Engineer: The target is a thioesterase from Bacillaceae.

Target sequence: MEIKVRINETDMLGHINHASYFTYMEEARLDFLRGLGMDVKDENFMIVLASATCDFIQQGYFGQSLEVQTTVKKIGTTSFTLGNDILEKESNELIAQGEVTVVYFDKENQKPTPLPAELKEQLQAHISPHNETKSS

Starting minibinder: LSRLLRLLARYADLQIREHFSPEEFVGLHVEIRMLDYRHVRFRFRSARGNPATEDVSVEEARAAVAAQ

Co-folded model of the target and the binder:
Amino acid sequence: MEIKVRINETDMLGHINHASYFTYMEEARLDFLRGLGMDVKDENFMIVLASATCDFIQQGYFGQSLEVQTTVKKIGTTSFTLGNDILEKESNELIAQGEVTVVYFDKENQKPTPLPAELKEQLQAHISPHNETKSS
Amino acid sequence: LSRLLRLLARYADLQIREHFSPEEFVGLHVEIRMLDYRHVRFRFRSARGNPATEDVSVEEARAAVAAQ
């Protein structure tokens, strides 16, 4: 997914704000999940944040074009982890790298619930053959 | 989902600016972990610094961000 860095996403020196990196990863995650056919309008179920990380590797700047790449890192019973690499598009250099873990959540019972089989199959199709893991 | 992470990312940015110099950006690691639906743990580490950990409520994070 391509993102062009905007002035409001940077500080007065033109450096990308730390918060903007998390937003770029979130946008890529939502685009990835929509590509899997996820119905985000299900009133009884939702995906909720469990954790997010970011490692800042190089400085990013206003006016750069970024490529945000999404991979499936882990598939648990009620959760899954997506990884994101953020590259500067012209140089192809890695500028930030992060992970996000989300939980499939039952709104009515206010608790985690197992991933639907269809979603789990879709996630497995986007993981490398040797990276499959079991977690809860 | 997206509104919560955006809020928490903005809070993390405020904490980074308070505790780390611009020179520490390269090699900085940030972790955001939900302890429950109302409480969050932030963890920050520069390449050579000691880890910093802060537990804060979502409501407190929202108030801090709104005060900017």
């Amino acid at each position: 997914m391509e993102i062009k860095v905007r002035i409001n996403e940077t500080d007065m020196l033109g450096h990308i704000n730390h918060a903007s990196y998390f937003t770029y990863m979130e946008e890529a995650r939502l685009d990835f999940l929509r590509g899997l056919g996820m119905d985000v309008k299900d009133e009884n179920f939702m995906i909720v944040l469990a954790s997010a990380t970011c490692d800042f590797i190089q400085q990013g700047y206003f006016g750069q074009s970024l490529e945000v790449q999404t991979t499936v890192k882990k598939i648990g019973t009620t959760s899954f982890t997506l990884g994101n690499d953020i590259l500067e598009k012209e140089s192809n250099e890695l500028i930030a790298q992060g992970e996000v873990t989300v939980v499939y959540f039952d709104k009515e019972n206010q608790k985690p619930t197992p991933l639907p089989a269809e979603l789990k199959e879709q996630l497995q199709a986007h993981i490398s053959p040797h990276n499959e893991t079991k977690s809860s | 989902l997206s509104r919560l992470l955006r809020l928490l990312a903005r809070y993390a940015d405020l904490q980074i600016r308070e505790h780390f110099s611009p020179e520490e950006f390269v090699g900085l690691h940030v972790e955001i972990r939900m302890l429950d639906y109302r409480h969050v743990r932030f963890r920050f580490r520069s390449a050579r610094g000691n880890p910093a950990t802060e537990d804060v409520s979502v409501e407190e994070a929202r108030a801090a961000v709104a005060a900017q």

Analyst: All structures and binding outcomes here come from computation, not from experiment.

Engineer: What do the binder mutations R10W, H29L and E31L do?

Analyst: They are predicted to destabilize the complex severely, leaving no reliable pose. In the starting design, binder strand residues H29 and E31 lie against target T53, and H29 hydrogen bonds to target D55, which leucine cannot do. Helix residue R10 only grazes target A19. The lost polar pairing may matter, but the three mutations cannot be separated.

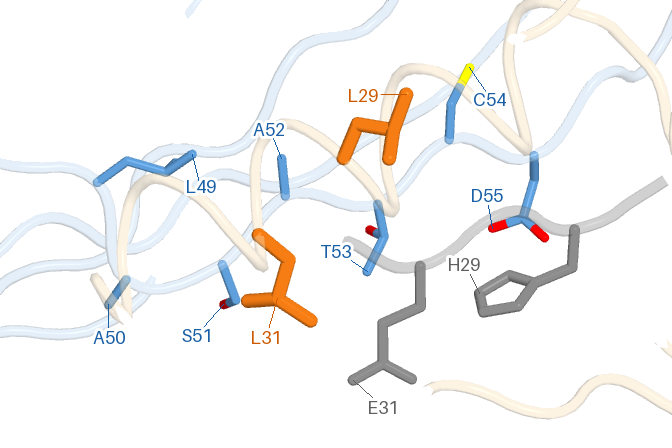
H29L and E31L overlaid on the earlier pose near target T53 and D55, with old side chains gray, new ones orange and target residues blue. Throughout, dashed lines are the polar contacts of just the one model drawn; only those that persist from model to model count as bonds in the text.

Engineer: How about D13Q, F25L and L28K?

Analyst: These are expected to reduce affinity sharply. Binder D13 hydrogen bonds to the side chain and backbone of target H18, whereas glutamine shifts to N17 and A19. Loop residue F25 touches target H18, Y21, F56, Q58 and Q59, and leucine retains only H18 and F56. K28 keeps the backbone bond to F56 but loses leucine's packing. The grip around H18 and F56 seems to loosen in several places at once.

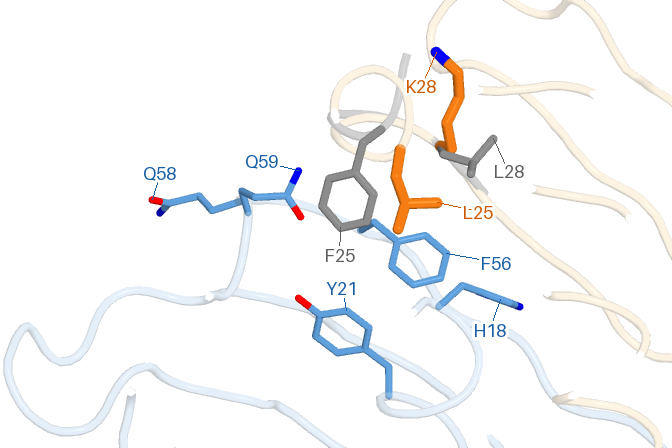
F25L and L28K beside target H18, Y21, F56, Q58 and Q59.

Engineer: And V30Q with I32K?

Analyst: That pair is expected to hurt badly, and no dependable pose emerges. Binder V30 and I32 both cover target F22 while their backbones pair with target C54 and A52. Polar side chains probably suit that aromatic surface poorly, since burying them means stripping away water.

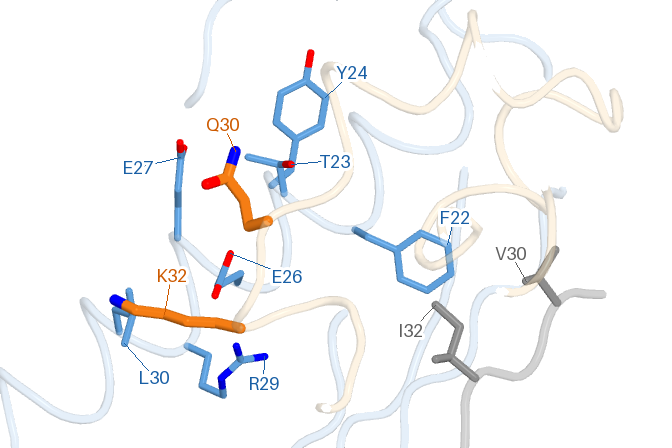
V30Q and I32K overlaid on the earlier pose near target F22 and E26.

Engineer: What happens with L5I, F25W and M34G?

Analyst: A large loss of affinity is expected, with no trustworthy placement of the binder. Its L5 normally rests on target E26 and L49, and its M34 on L49 and A50. Glycine removes that side chain and makes the strand more flexible, isoleucine favors a helix less than leucine, and tryptophan may crowd the site F25 occupies. Any of these could contribute.

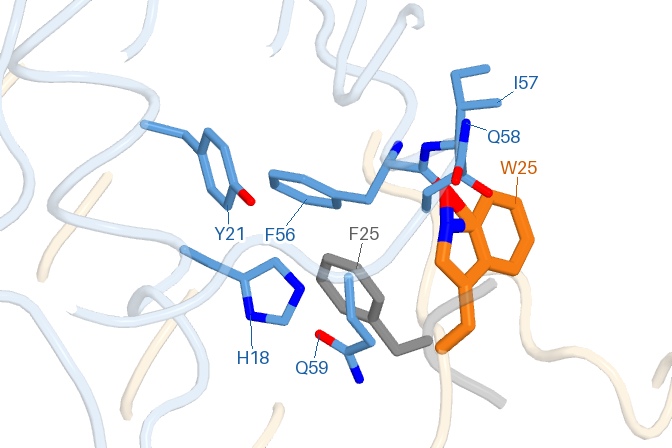
F25W near target H18, Y21, F56 and Q59.

Engineer: What about L5H, I16Q and I32D?

Analyst: The complex is predicted to be greatly destabilized, and its arrangement is uncertain. The original binder residues supply nonpolar contact with target L49, H18 and F22, respectively. All become more polar, and a charged aspartate beside F22 looks especially costly, though it is not tested alone.

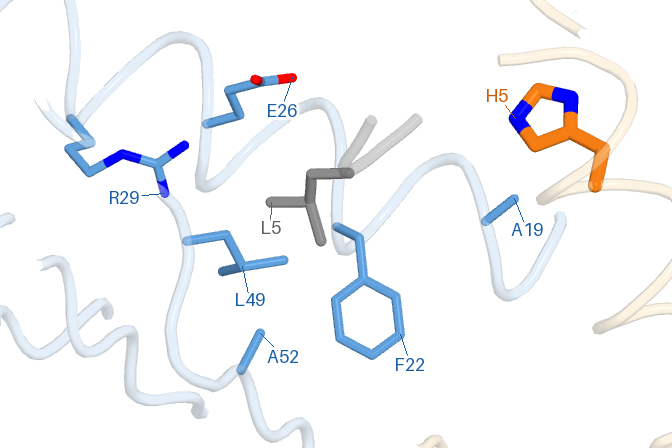
L5H overlaid on the earlier pose near target F22, E26 and L49.

Engineer: How does I16V with E31Y compare?

Analyst: It is expected to reduce affinity. Binder V16 still touches target H18, and Y31 still lies on target T53. With the same partners before and after, the contacts do not explain the loss.

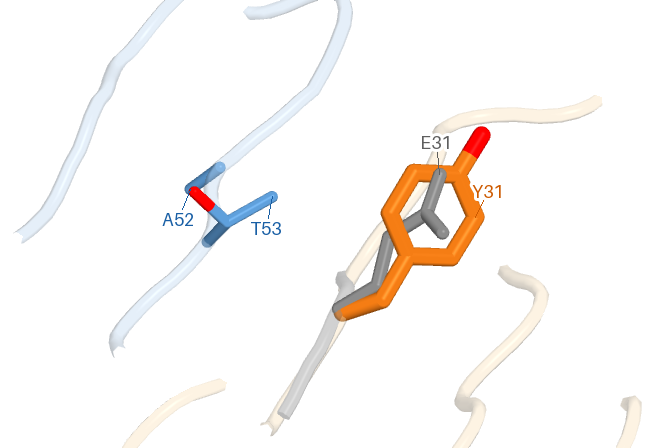
E31Y next to target A52 and T53.

Engineer: Suppose the mutations are R6K and L28F.

Analyst: Predicted affinity is about unchanged. Binder R6 forms a salt bridge with target E26, while lysine merely brushes T23 and E26. F28 preserves both packing and backbone bonding with target F56, and binder D13 trades packing on H18 for A19. The salt bridge appears dispensable in this combination. The starting design remains the best design so far.

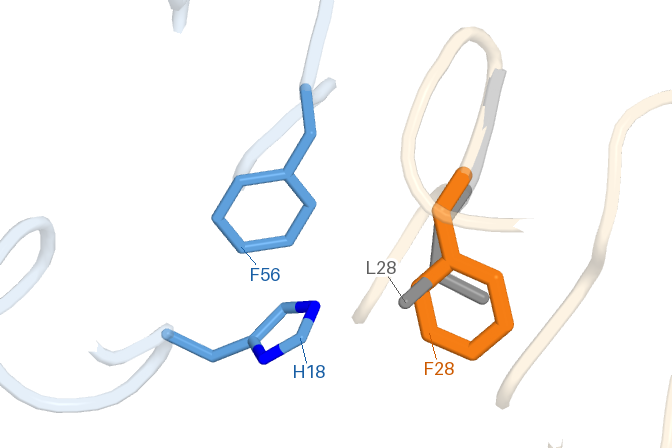
L28F beside target H18 and F56.

Engineer: What do R17T and V30F bring?

Analyst: They are expected to hurt. Binder R17 hydrogen bonds to target N17, but the shorter threonine only skims H18. F30 keeps valine's contacts and adds packing on target C54, yet binder L1 loses target V48 and binder R33 loses target S51. The missing hydrogen bond or a ring that nudges the strand could be responsible.

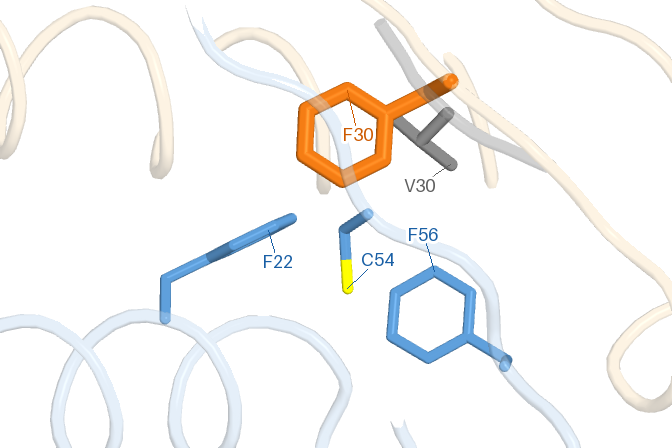
V30F among target F22, C54 and F56.

Engineer: And L1M with L8Q?

Analyst: This candidate is predicted to destabilize the complex. Binder L1 lies on target I47, V48 and L49, whereas methionine finds no lasting contact. Position 8 hardly reaches L49 either way, and binder D13 picks up target A19. Lost packing at the binder's tip is a possible cause, although the glutamine could also affect the helix.

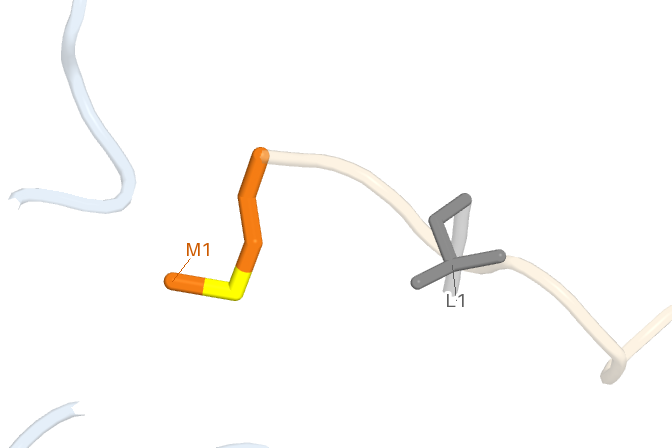
L1M, with the old binder overlaid on the new pose.

Engineer: How do L28I and I32W fare?

Analyst: Affinity is expected to fall. Binder I28 contacts target F56 as leucine does, and W32 extends its packing from target F22 to L49 and A52. However, binder S2 loses its packing on target E26, R6 loses its salt bridge, and L1 exchanges V48 for E26. The bulky ring may be displacing the neighboring helix.

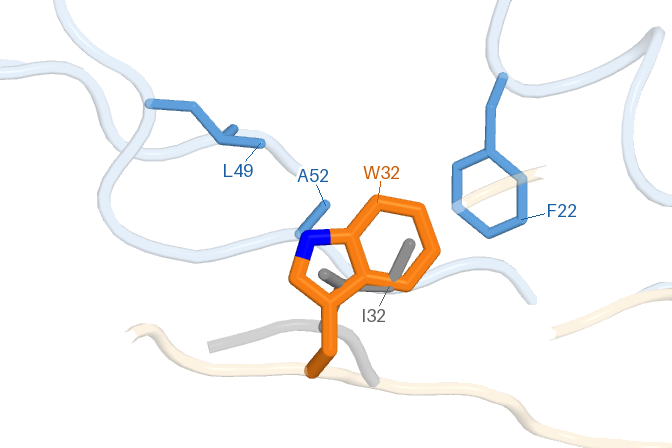
I32W among target F22, L49 and A52.

Engineer: What about R6L, R17Y and V30I?

Analyst: The predicted stability hardly moves. Binder L6 replaces the salt bridge with packing on target T23 and E26, Y17 keeps a hydrogen bond to target N17, and I30 preserves valine's contacts. Binder L5 gains target A52, while F25 loses Y21 and F56. These look like even trades, and position 30 seems to accept a slightly larger branched side chain.

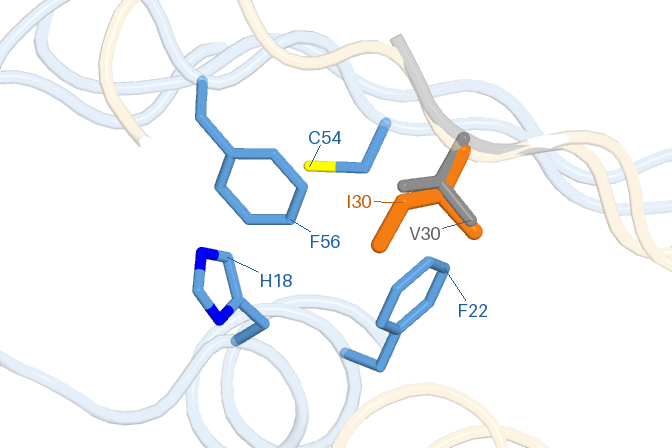
V30I near target H18, F22, C54 and F56.

Engineer: What follows from D13E, L28R and I32T?

Analyst: They are predicted to destabilize the complex heavily, with no credible pose. Glutamate lengthens the binder's acid facing target H18, arginine puts a charge where leucine covers target F56, and threonine offers target F22 less nonpolar surface. Polar replacements at 28 or 32 keep accompanying large losses, which casts suspicion on those two without isolating them.

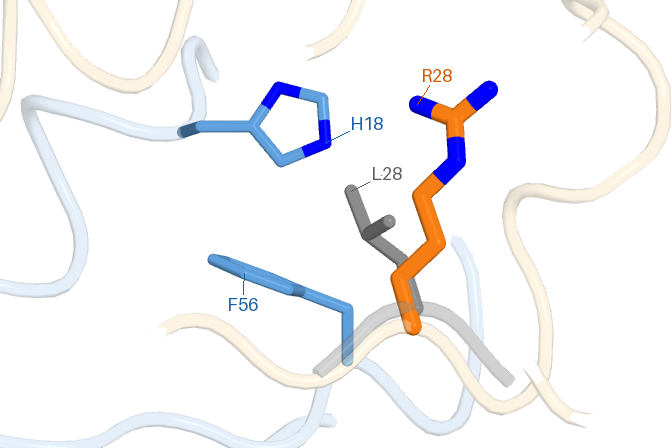
L28R near target H18 and F56.

Engineer: And L1F with A9L?

Analyst: No real change in affinity is expected. Binder F1 adds target L33 and V102 to leucine's contacts, and binder L4, L5 and V26 gain packing. But L9 touches target F22 without alanine's contact to A19, and binder V30 and I32 both lose F22. The larger residue at 9 may push the strand off that ring, offsetting the gains.

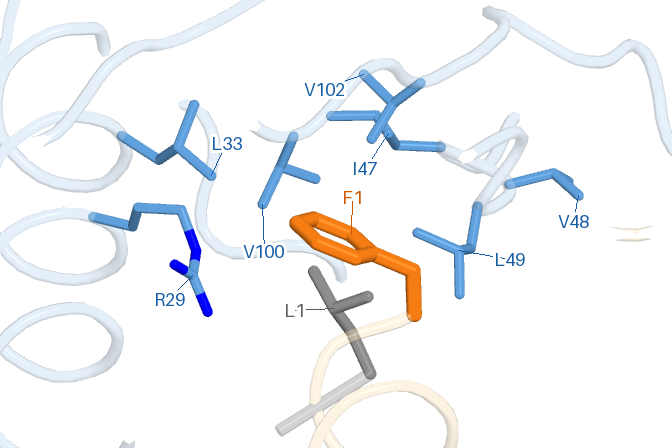
L1F near target L33, I47, V48, L49 and V102.

Engineer: How about L1I, L5F and D13S?

Analyst: Predicted affinity stays roughly level, so the starting design is still the best design so far. Binder I1 keeps target I47 and swaps V48 and L49 for V102, while F5 adds target F22 and A52. S13 gives up the hydrogen bonds to target H18 and rests on A19. Broader packing at 5 may compensate for those bonds.

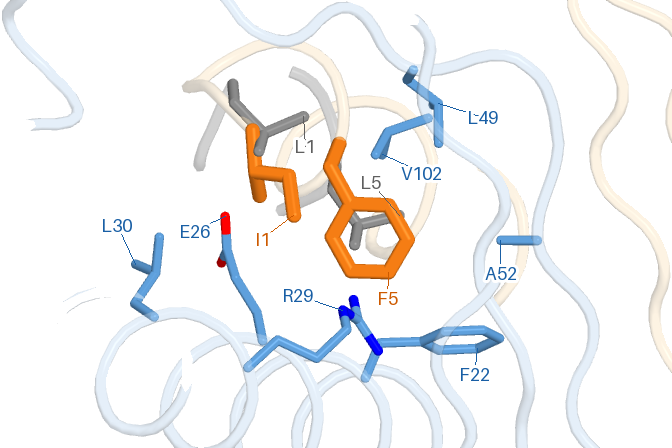
L1I and L5F near target F22, E26, L49, A52 and V102.

Engineer: What do D13E and Y37A do?

Analyst: They are expected to enhance affinity, and this becomes the best design so far. Binder E13 retains aspartate's hydrogen bonds to target H18, adds one to the backbone of A19, and packs on target N17. The longer acid probably reaches the start of this target helix more easily, where exposed backbone NH groups welcome a negative charge. Binder position 37 has no stable target contact before or after, but an indirect contribution is possible.

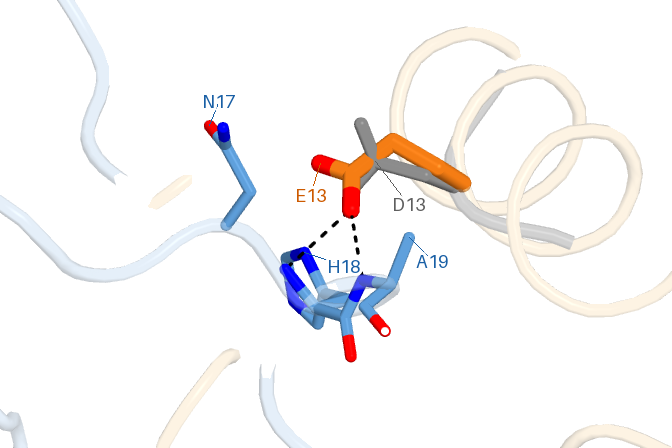
D13E beside target N17, H18 and A19.

Engineer: On that background, what about L1S, F25Y and P51E?

Analyst: They are predicted to stabilize the complex, making a new best design so far that carries all five mutations. Binder S1 gives up leucine's packing on target L49 and only grazes E26 and I47. Y25 keeps just target H18 from phenylalanine's wide footprint, though binder V26 gains target Q58. Binder position 51 stays off the interface. The contacts do not account for the gain, and no single mutation can take credit.

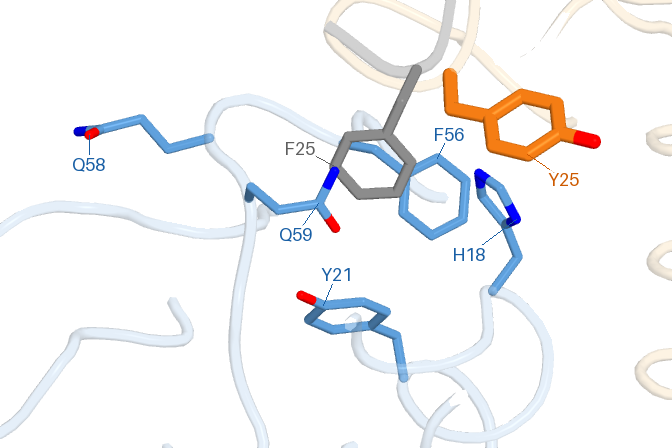
F25Y near target H18, Y21, F56, Q58 and Q59.

Engineer: And adding L5K and A9E?

Analyst: That is expected to hurt a great deal. Binder K5 still touches target L49 and forms a salt bridge with target E26, but sits near the positive target R29. Binder E9 keeps target F22, loses A19 and approaches the negative E26. Repulsion and charge on a nonpolar patch probably outweigh both the bridge and a regained hydrogen bond from binder R17 to target N17.

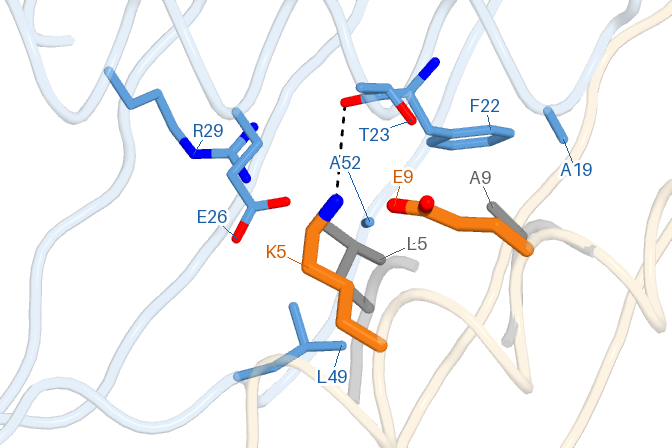
L5K and A9E near target A19, F22, E26, R29 and L49.

Engineer: How do L14I and Y25F compare with the best design so far?

Analyst: They are expected to neither help nor hurt appreciably, and are not kept. Binder position 14 has no persistent target contact, and either ring at 25 packs on target H18. This suggests the tyrosine hydroxyl contributes little.

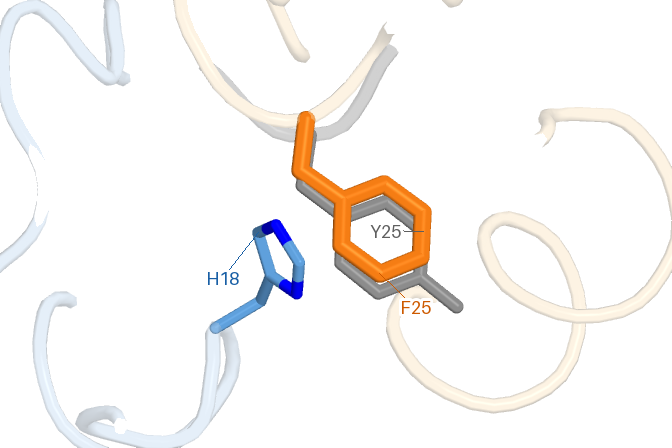
Y25F next to target H18.

Engineer: What about S1F and L28F?

Analyst: The pair is expected to reduce affinity and is not carried forward. Binder F1 packs on target L30, L33 and I47, where serine makes scarcely any contact, and F28 keeps leucine's interactions with target F56. Binder L5 also gains target A52, and binder R17 bonds to target N17. These contacts leave the loss unexplained. Both phenylalanines appear in earlier neutral candidates, so context may matter.

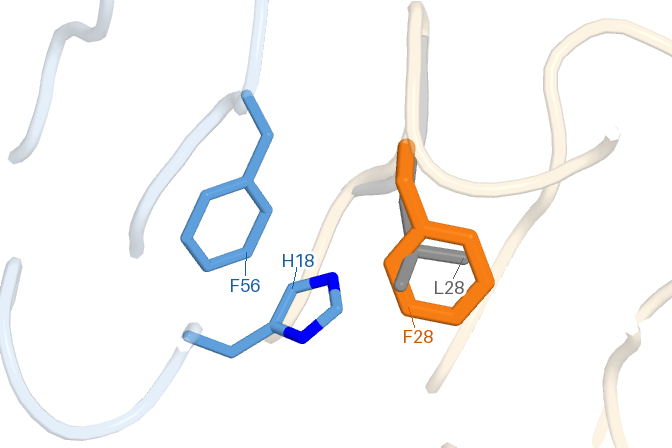
L28F beside target H18 and F56.

Engineer: Which design comes out best overall?

Analyst: The one with L1S, D13E, F25Y, Y37A and P51E. It is expected to enhance affinity greatly over the start, and its interface is predicted with confidence.

Final sequence: SSRLLRLLARYAELQIREHFSPEEYVGLHVEIRMLDARHVRFRFRSARGNEATEDVSVEEARAAVAAQ

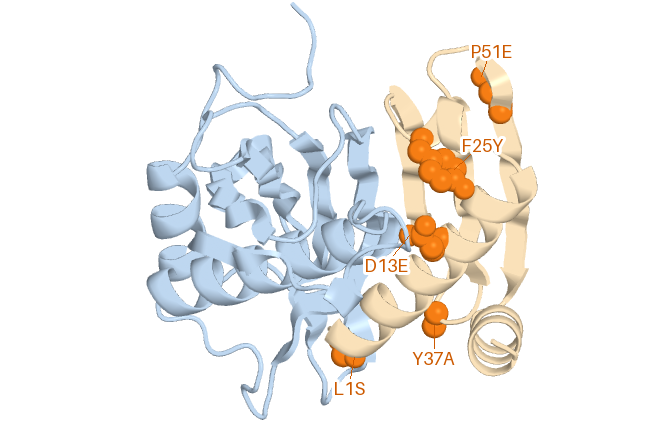
The whole final complex, with the target pale blue, the binder pale orange and side chains that differ from the start as orange spheres.

Engineer: What does this target want from a binder?

Analyst: The predictions favor a binder strand, residues 27 to 34, whose backbone pairs with target A50, A52, C54 and F56. Moderately sized nonpolar side chains at binder 28, 30, 32 and 34 cover target F56, F22 and L49, while polar H29 and E31 lie over T53, with H29 bonding to D55.

On the binder helix, they favor a nonpolar residue at 5 against target L49, a compact alanine at 9 over A19 and F22, and glutamate at 13 bonding to H18 and A19. Binder I16 and an aromatic ring at 25 also pack on H18. Position 6 appears flexible, and position 1 need not be hydrophobic.

With the caveat that every candidate combines mutations, the predictions argue against polar residues at binder 28, 30 or 32, large rings at 30 or 32, and charges at 5 or 9 that face like charges on target R29 and E26. Extra contact alone does not reliably raise predicted affinity.